# Varying a minibinder against a GIY-YIG domain protein

The binder covers an arginine-rich surface on a GIY-YIG domain-containing protein from Chloroflexota. Helices supply most of the positive charge, while a tryptophan on a strand and a methionine on a helix offer nonpolar surface.

Target sequence: MSACYCYLLECADGTYYTGWTTDPQRRARQHNAGRGARYTRTRLPVRLAYIEPQPDRATAMRRERQIKRLSHAQKQALCASFVNLSEE

Starting binder: SEIAERLIDKMYELAIPLAILLDNPSSTVEDKLAQIEKIEDFLAEIVPPSLAEEMISLLKAYAETGNEDFDDRFQNLKDYVSEDLDEKYQ

Folding the sequences together gives this model.
Amino acid sequence: MSACYCYLLECADGTYYTGWTTDPQRRARQHNAGRGARYTRTRLPVRLAYIEPQPDRATAMRRERQIKRLSHAQKQALCASFVNLSEE
Amino acid sequence: SEIAERLIDKMYELAIPLAILLDNPSSTVEDKLAQIEKIEDFLAEIVPPSLAEEMISLLKAYAETGNEDFDDRFQNLKDYVSEDLDEKYQ
């Protein structure tokens, strides 16, 4: 059981926000309520498009930094792989 | 910018050891506060004082009390610091 997750939100303008959290569904709701990052507040609504479990905060933070540096296309590929796994 | 990216990387390098301490039940409040002081020294050089004070206050409160809201609030402040640096060092 993982206490931490990295995640991607797809914003209204088609861009992605990267973060980590202990509860991705709660965090997505916070963003949509305007209680998240400045980046997402100007690009609402957002949807939770990718979730990646992590074993602890430190690992989640390192992975979050890696995901943030990915290109838009690479982030799209992560989201596409997540949807395919979820549909099975 | 390259300058903003290096500063954000340094912030992560300082915050990750704190995250390890926070997850370790054997770590002491003193260990956590020592790491927080390093973060404070760094932020004092690069972000507005009010932003630094807000971040440090959150970190100290969590180190002393274990407030369950920490992760989301820390993430908000971390994002705000990163956005401030990107704007400042375009």

The 90-residue binder lays helix 1 along target residues R57 to R69, while helix 4 crosses the target's Y17, W20, R27 and the loop from R35 to A37. All structures and changes in binding described here are computed predictions, unchecked by experiment. Each mutant carries substitutions in the current lead, the best binder so far.

## 1. S82E+D86Y

What happens with S82E+D86Y, at two helix 4 positions that make no lasting contact with the target?

Result: Predicted binding is stronger, and this mutant becomes the current lead. E82 forms a salt bridge with target K68, while Y86 only grazes target R65. The charge pair is the likelier cause, though neither substitution is tested alone.

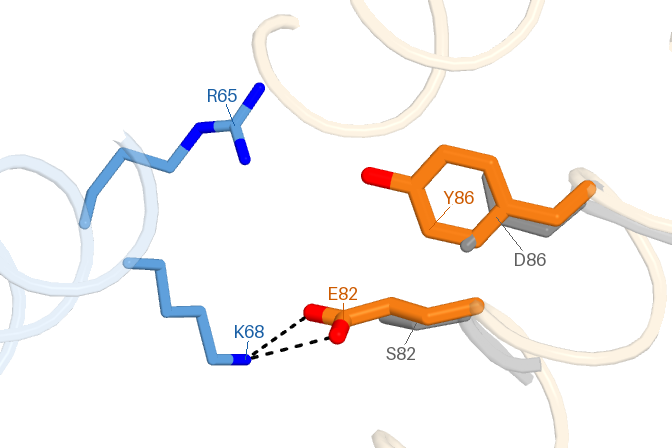
S82E+D86Y beside target R65 and K68, with old side chains gray, new ones orange and target residues blue. Only one of the repeated predictions is pictured each time, with dashes for its possible hydrogen bonds; the text follows the consensus of the predictions, so the two can differ.

## 2. E68R+E83Q

Binder E68 hydrogen-bonds to target S2, and E83 pairs with target R38 and bonds to the Y39 backbone. What does E68R+E83Q do?

Result: The modelled interaction is about the same, so the lead stays. R68 keeps its hydrogen bond and Q83 bonds to target R38. Binder E87 picks up a salt bridge to that arginine, which may compensate.

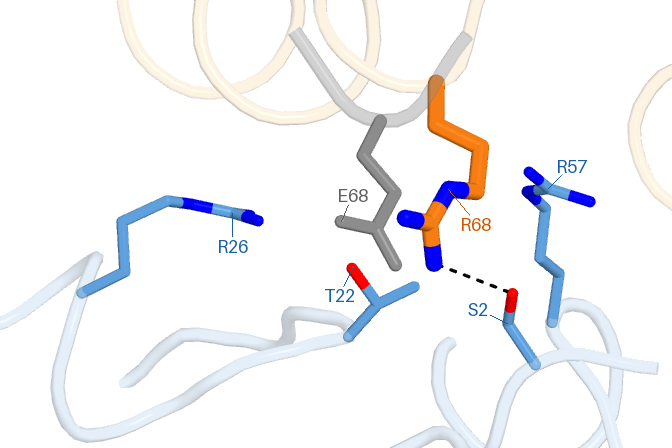
E68R with target S2, T22, R26 and R57.

## 3. I8V+D23I

On helix 1, I8 rests against target R65, while D23 touches target M1 and holds R57 by a salt bridge and a backbone hydrogen bond. How does I8V+D23I fare?

Result: It is inferior by the score. V8 still meets target R65, but I23 merely leans on target R57. Losing the aspartate's polar bonds is the probable cost.

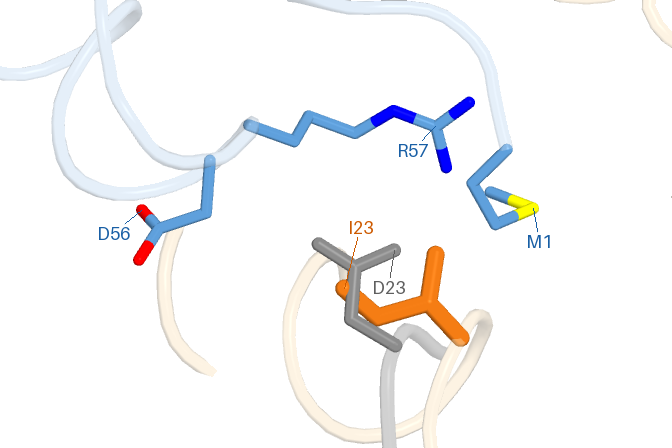
D23I near target M1, D56 and R57.

## 4. I8M+Y12R+D71K

Binder I8 and Y12 lie against target R65, with Y12 also meeting M61, E64 and K68. Binder D71 touches target W20 and pairs with R57. What follows from I8M+Y12R+D71K?

Result: Predicted binding is far weaker. The binder cannot be placed reliably, so its new contacts are unknown. Repulsion between the added positive charges and this basic surface is a plausible cause.

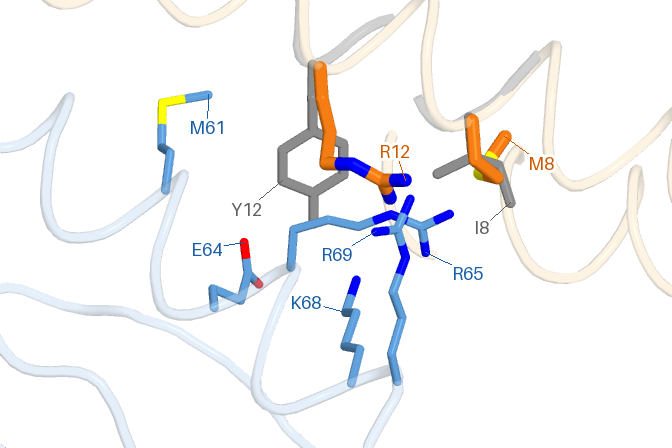
Y12R and I8M laid onto the earlier design's pose, near target M61, E64, R65 and K68.

## 5. I16E+D79E

Binder I16 sits among target A58, M61 and R62, and D79 hydrogen-bonds to target Y17 and touches A37. What is the effect of I16E+D79E?

Result: The modelled interaction gets weaker. E16 pairs with target R62 and E79 with target R27, but E16 loses contact with target A58 and M61. The new salt bridges apparently cannot replace that nonpolar packing.

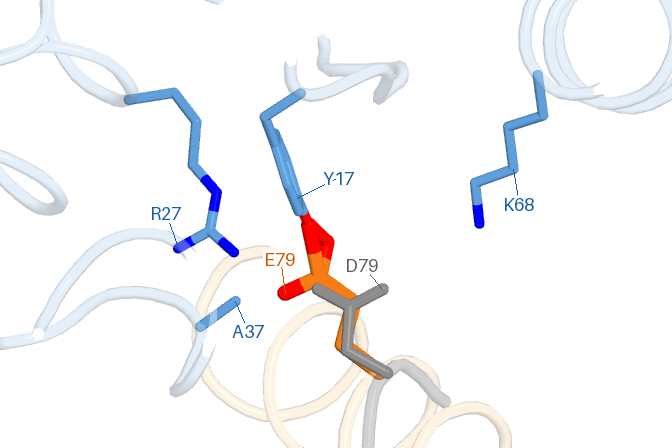
D79E among target Y17, R27, A37 and K68.

## 6. L22A+D71F

Binder L22 has no regular target partner, while D71 lies against target W20 and pairs with R57. How does L22A+D71F compare?

Result: Predicted binding is far stronger, and both substitutions are carried forward. F71 packs against target W20, binder E68 takes over the salt bridge to target R57, and A22 just brushes that arginine. A nonpolar neighbor probably suits the tryptophan better than a carboxylate, although L22A may contribute.

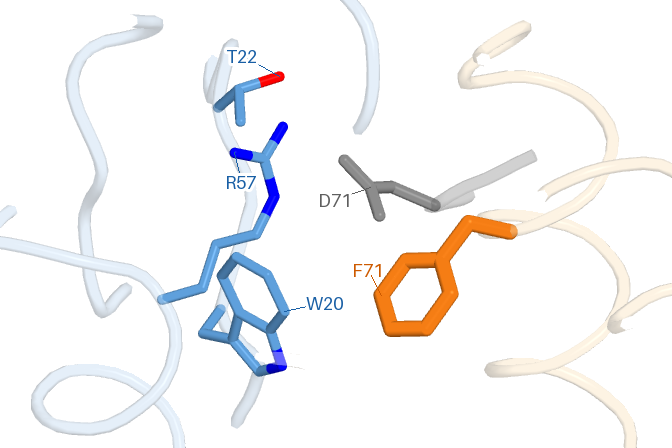
D71F beside target W20, T22 and R57.

## 7. D23P+D72E+E82R

Binder D23 holds target R57, D72 meets target R26, R27 and Q30, and E82 pairs with target K68. What comes of D23P+D72E+E82R?

Result: This mutant is inferior by the score. P23 loses the polar bonds to target R57, and R82 trades a salt bridge for positive charge near target R65. Either could be responsible, while E72 keeps its pairing with target R26.

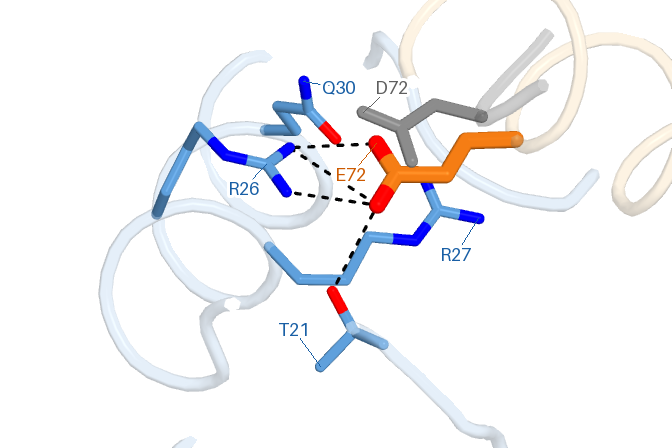
D72E with target T21, R26, R27 and Q30.

## 8. N76D+D79S+Y80D

On helix 4, N76 hydrogen-bonds to target R27 and the loop backbone, D79 meets target Y17, A37 and K68, and Y80 rests on target R38. What does N76D+D79S+Y80D change?

Result: The modelled interaction gets stronger, making this the current lead. D76 forms a salt bridge with target R27, S79 still touches target Y17, and D80 adds backbone-mediated hydrogen bonds with target R38. Acids plausibly suit these arginines, but the credit cannot be divided.

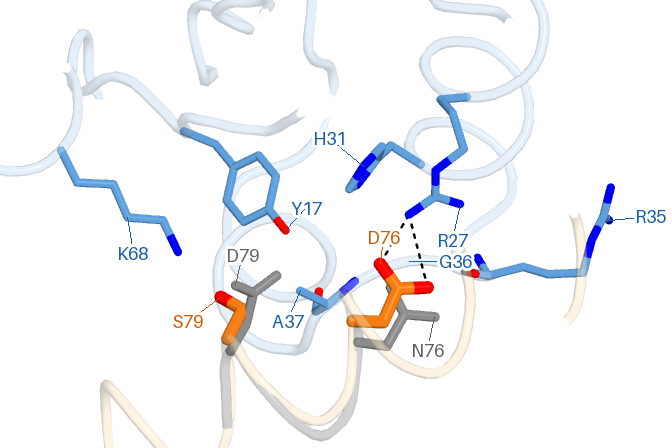
N76D and D79S near target Y17, R27, G36, A37 and K68.

## 9. A22D+D72Y

Binder A22 grazes target R57, and D72 hydrogen-bonds to target T21 and touches R27. Does A22D+D72Y matter?

Result: Predicted binding is essentially unchanged. D22 stays at the margin, and Y72 preserves the aspartate's contacts while also bonding to target T22. Position 72 seems not to require a charge.

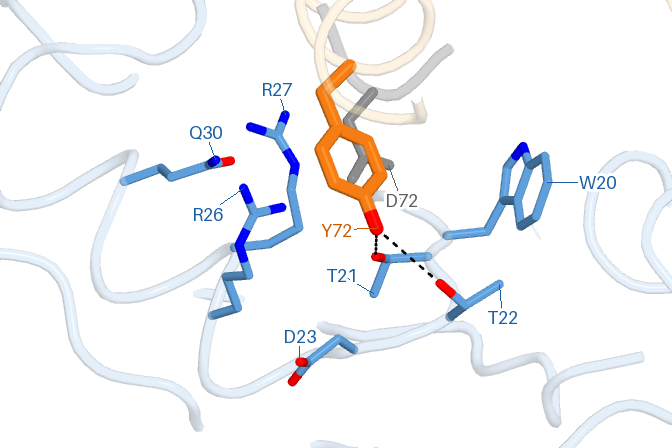
D72Y beside target T21, T22, R26 and R27.

## 10. A22F+D76M

Binder A22 hardly reaches target R57, whereas D76 pairs with target R27 and bonds to the A37 backbone. What about A22F+D76M?

Result: It is about level by the score. F22 lies against target R57, and M76 against target R27, H31, G36 and A37. Added packing may offset the lost polar bonds.

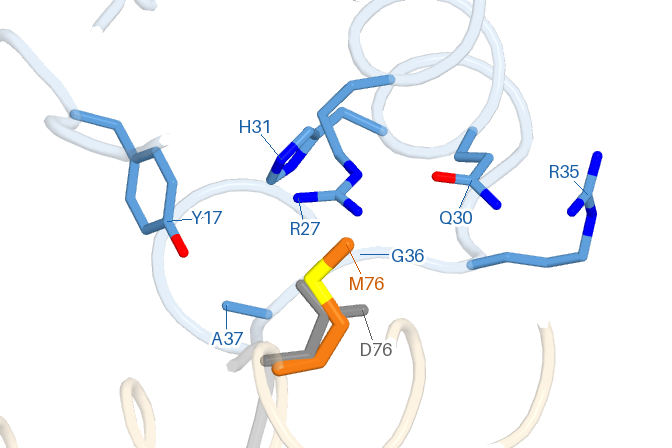
D76M among target R27, H31, G36 and A37.

## 11. D9Y+Y12D

Binder D9 pairs with target R65 and R69, while Y12 covers target M61 and R65 and hydrogen-bonds to E64 and K68. How does D9Y+Y12D perform?

Result: The modelled interaction holds roughly steady. Y9 finds no lasting partner, but D12 and binder E82 form salt bridges with target R65, perhaps making up for the lost contacts.

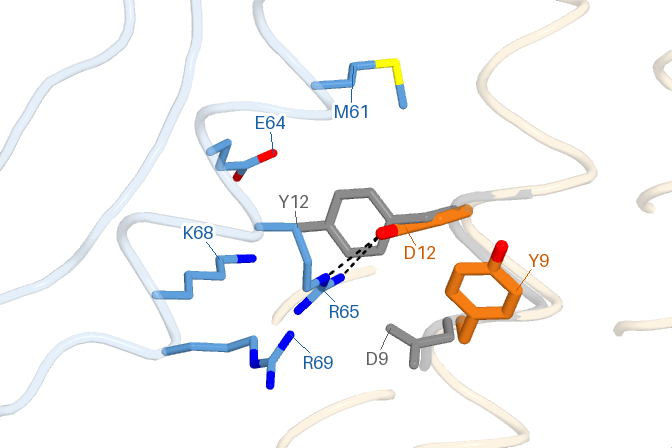
D9Y+Y12D facing target M61, E64, R65, K68 and R69.

## 12. E68W+D76E

Binder E68 touches target T22 and pairs with R57, and D76 bonds to target R27 and the A37 backbone. What does E68W+D76E bring?

Result: Predicted binding is weaker. W68 contacts target W20 and R57 without a salt bridge. The longer E76 still pairs with target R27 but loses the backbone hydrogen bond. Either loss might explain the decline.

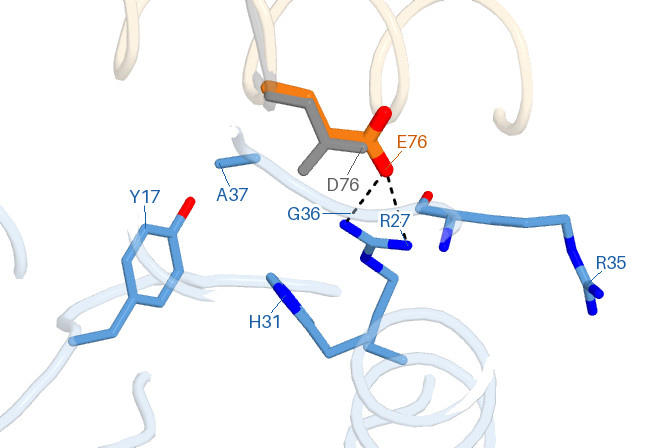
D76E near target R27, G36 and A37.

## 13. A22I+D72S+D76E

Binder A22 skims target R57, D72 meets target T21 and R27, and D76 links target R27 and the loop. How does A22I+D72S+D76E rank?

Result: By the score, it is inferior. I22 rests on target R57, S72 scarcely reaches target R27, and E76 again misses the backbone bond to target A37. Both mutants containing D76E fall behind, which casts suspicion on it without isolating it.

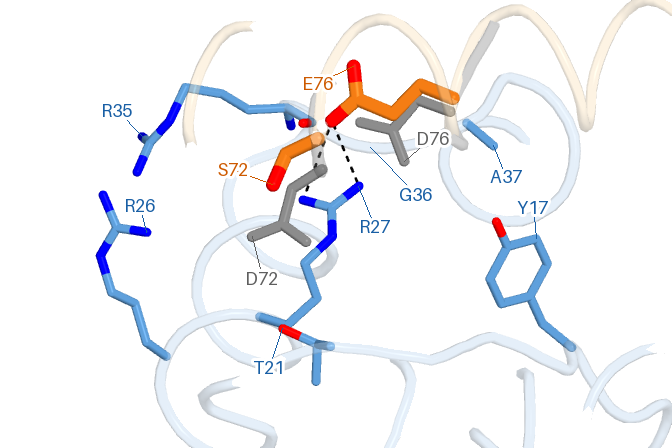
D76E and D72S with target T21, R27, G36 and A37.

## 14. A19V+I20F+F71V

Binder A19, I20 and F71 touch target R57, A58 and W20, respectively. What happens with A19V+I20F+F71V?

Result: Predicted binding is much the same. V19 reaches target W20, R57, A58 and M61, while F20 makes only glancing contact with target A58. V71 stays against the tryptophan, suggesting that an aromatic ring is not essential there.

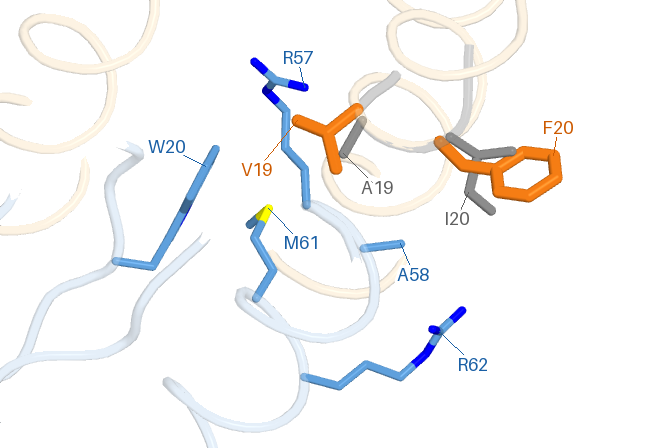
A19V and I20F beside target W20, R57, A58 and M61.

## 15. F71V+Q75E

Binder F71 and Q75 both lie against target W20. What is the effect of F71V+Q75E?

Result: The modelled interaction is about unchanged. Both new residues still touch the tryptophan. E75 also hydrogen-bonds to it but sits near the like charge of target E64, and these effects may cancel.

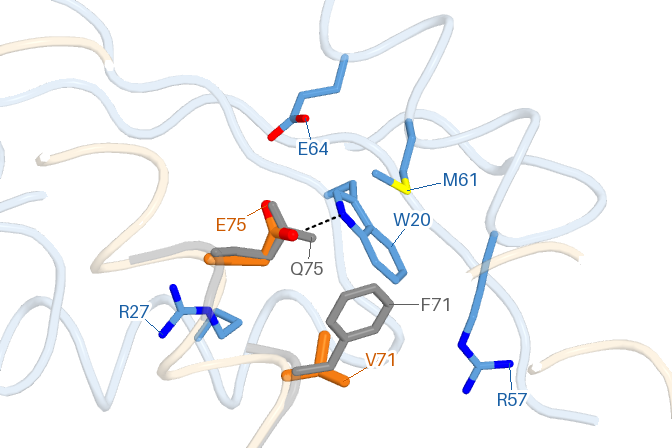
F71V+Q75E near target W20, M61 and E64.

## 16. I8V+A22S

Binder I8 leans on target R65, and A22 is at the fringe of target R57. What does I8V+A22S do?

Result: The mutant roughly ties with the lead by the score, and both positions keep their contacts. This apparent tolerance of V8 points to D23I as the likelier liability in mutant 3.

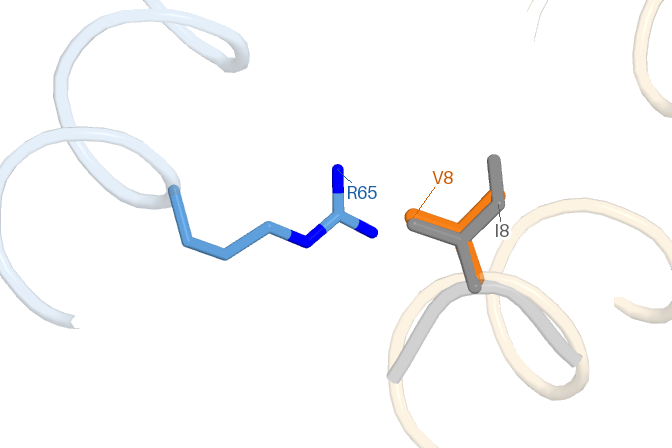
I8V next to target R65.

## 17. A15F+D69E

Binder A15 just brushes target M61, while D69 pairs with target R26 and hydrogen-bonds to Q30. How does A15F+D69E turn out?

Result: Predicted binding stays about level. F15 packs against target M61, while E69 loses regular contact with the target. A gain on one helix may balance a loss on the other.

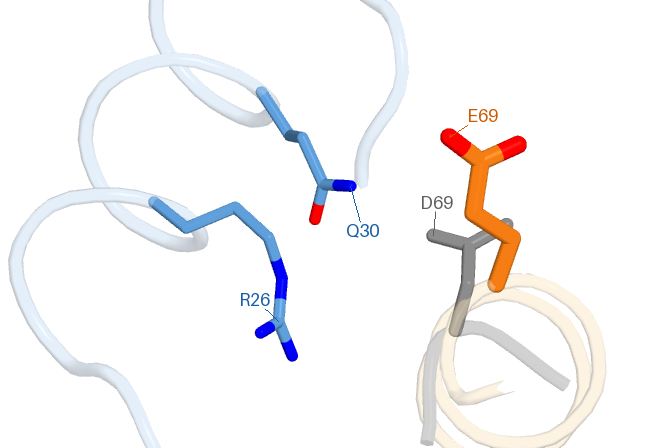
D69E with target R26 and Q30.

## 18. A19W+D23Y

Binder A19 touches target R57, and D23 grips both its charged group and its backbone. What follows from A19W+D23Y?

Result: The modelled interaction gets weaker. W19 reaches target W20, R57 and M61, and Y23 hydrogen-bonds to target R57 but cannot form a salt bridge. Losing the aspartate again looks costly, though the bulk of W19 could also matter.

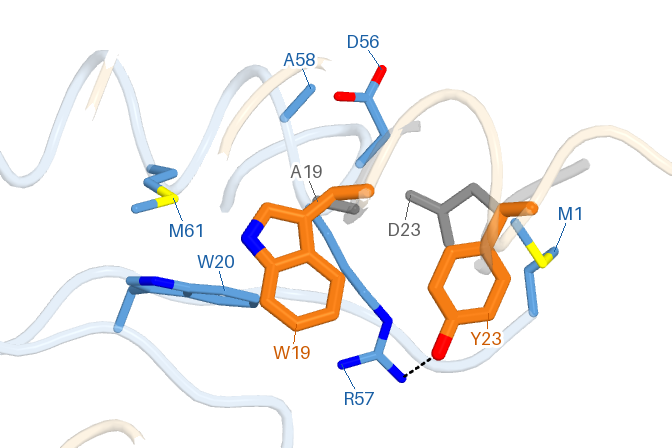
A19W+D23Y among target M1, W20, R57 and M61.

## 19. I16F+D76Q

Binder I16 fits against target A58, M61 and R62, and D76 bonds to target R27 and the A37 backbone. How does I16F+D76Q compare?

Result: Predicted binding is weaker. F16 keeps target A58 and R62 but loses M61, and Q76 touches target G36 and A37 without the aspartate's polar bonds. Poorer fit at either site could account for this.

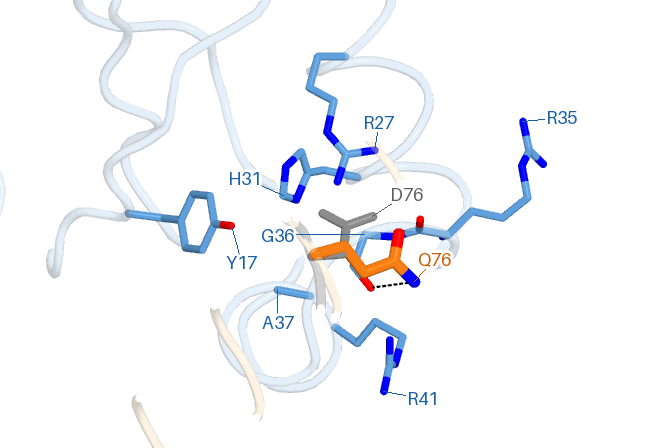
D76Q beside target R27, G36 and A37.

## The best design

Mutant 8 is the best overall, with far stronger predicted binding than the start and a confidently modelled interface. It combines S82E+D86Y, L22A+D71F and N76D+D79S+Y80D.

Final binder: SEIAERLIDKMYELAIPLAILADNPSSTVEDKLAQIEKIEDFLAEIVPPSLAEEMISLLKAYAETGNEDFFDRFQDLKSDVEEDLYEKYQ

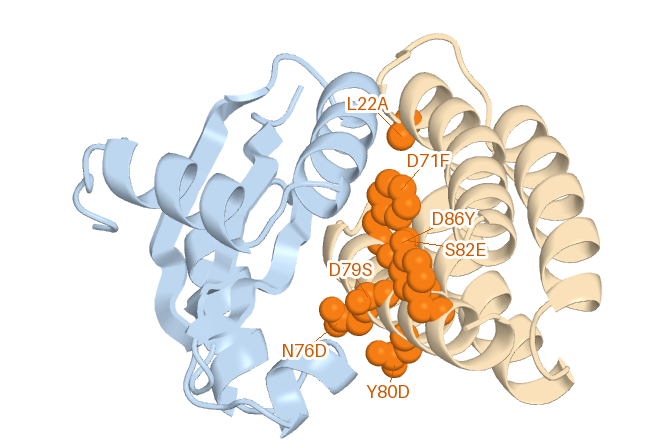
The final complex, with the target pale blue, the binder pale orange and side chains that differ from the start as orange spheres.

## What does this target want from a binder?

The predictions favor a nonpolar center surrounded by acids, although substitutions came in groups and individual roles are inferred. At the center, they favor isoleucine at binder position 16, against target A58, M61 and R62, and a hydrophobic residue at 71, phenylalanine or valine, against target W20.

Around it, they favor aspartate at 23 for target R57, aspartate at 76 for target R27 and the adjacent loop, aspartate at 80 for target R38, and glutamate at 82 for target K68. Methionine also appears tolerated at 76, and binder positions 8, 15 and 22 seem to allow some variation.

The predictions argue against adding positive charge near target R65, replacing binder D23 or I16, and putting glutamate or glutamine at 76. Extra salt bridges or bulk offer no expected gain when they displace existing packing or bonds to the target's backbone.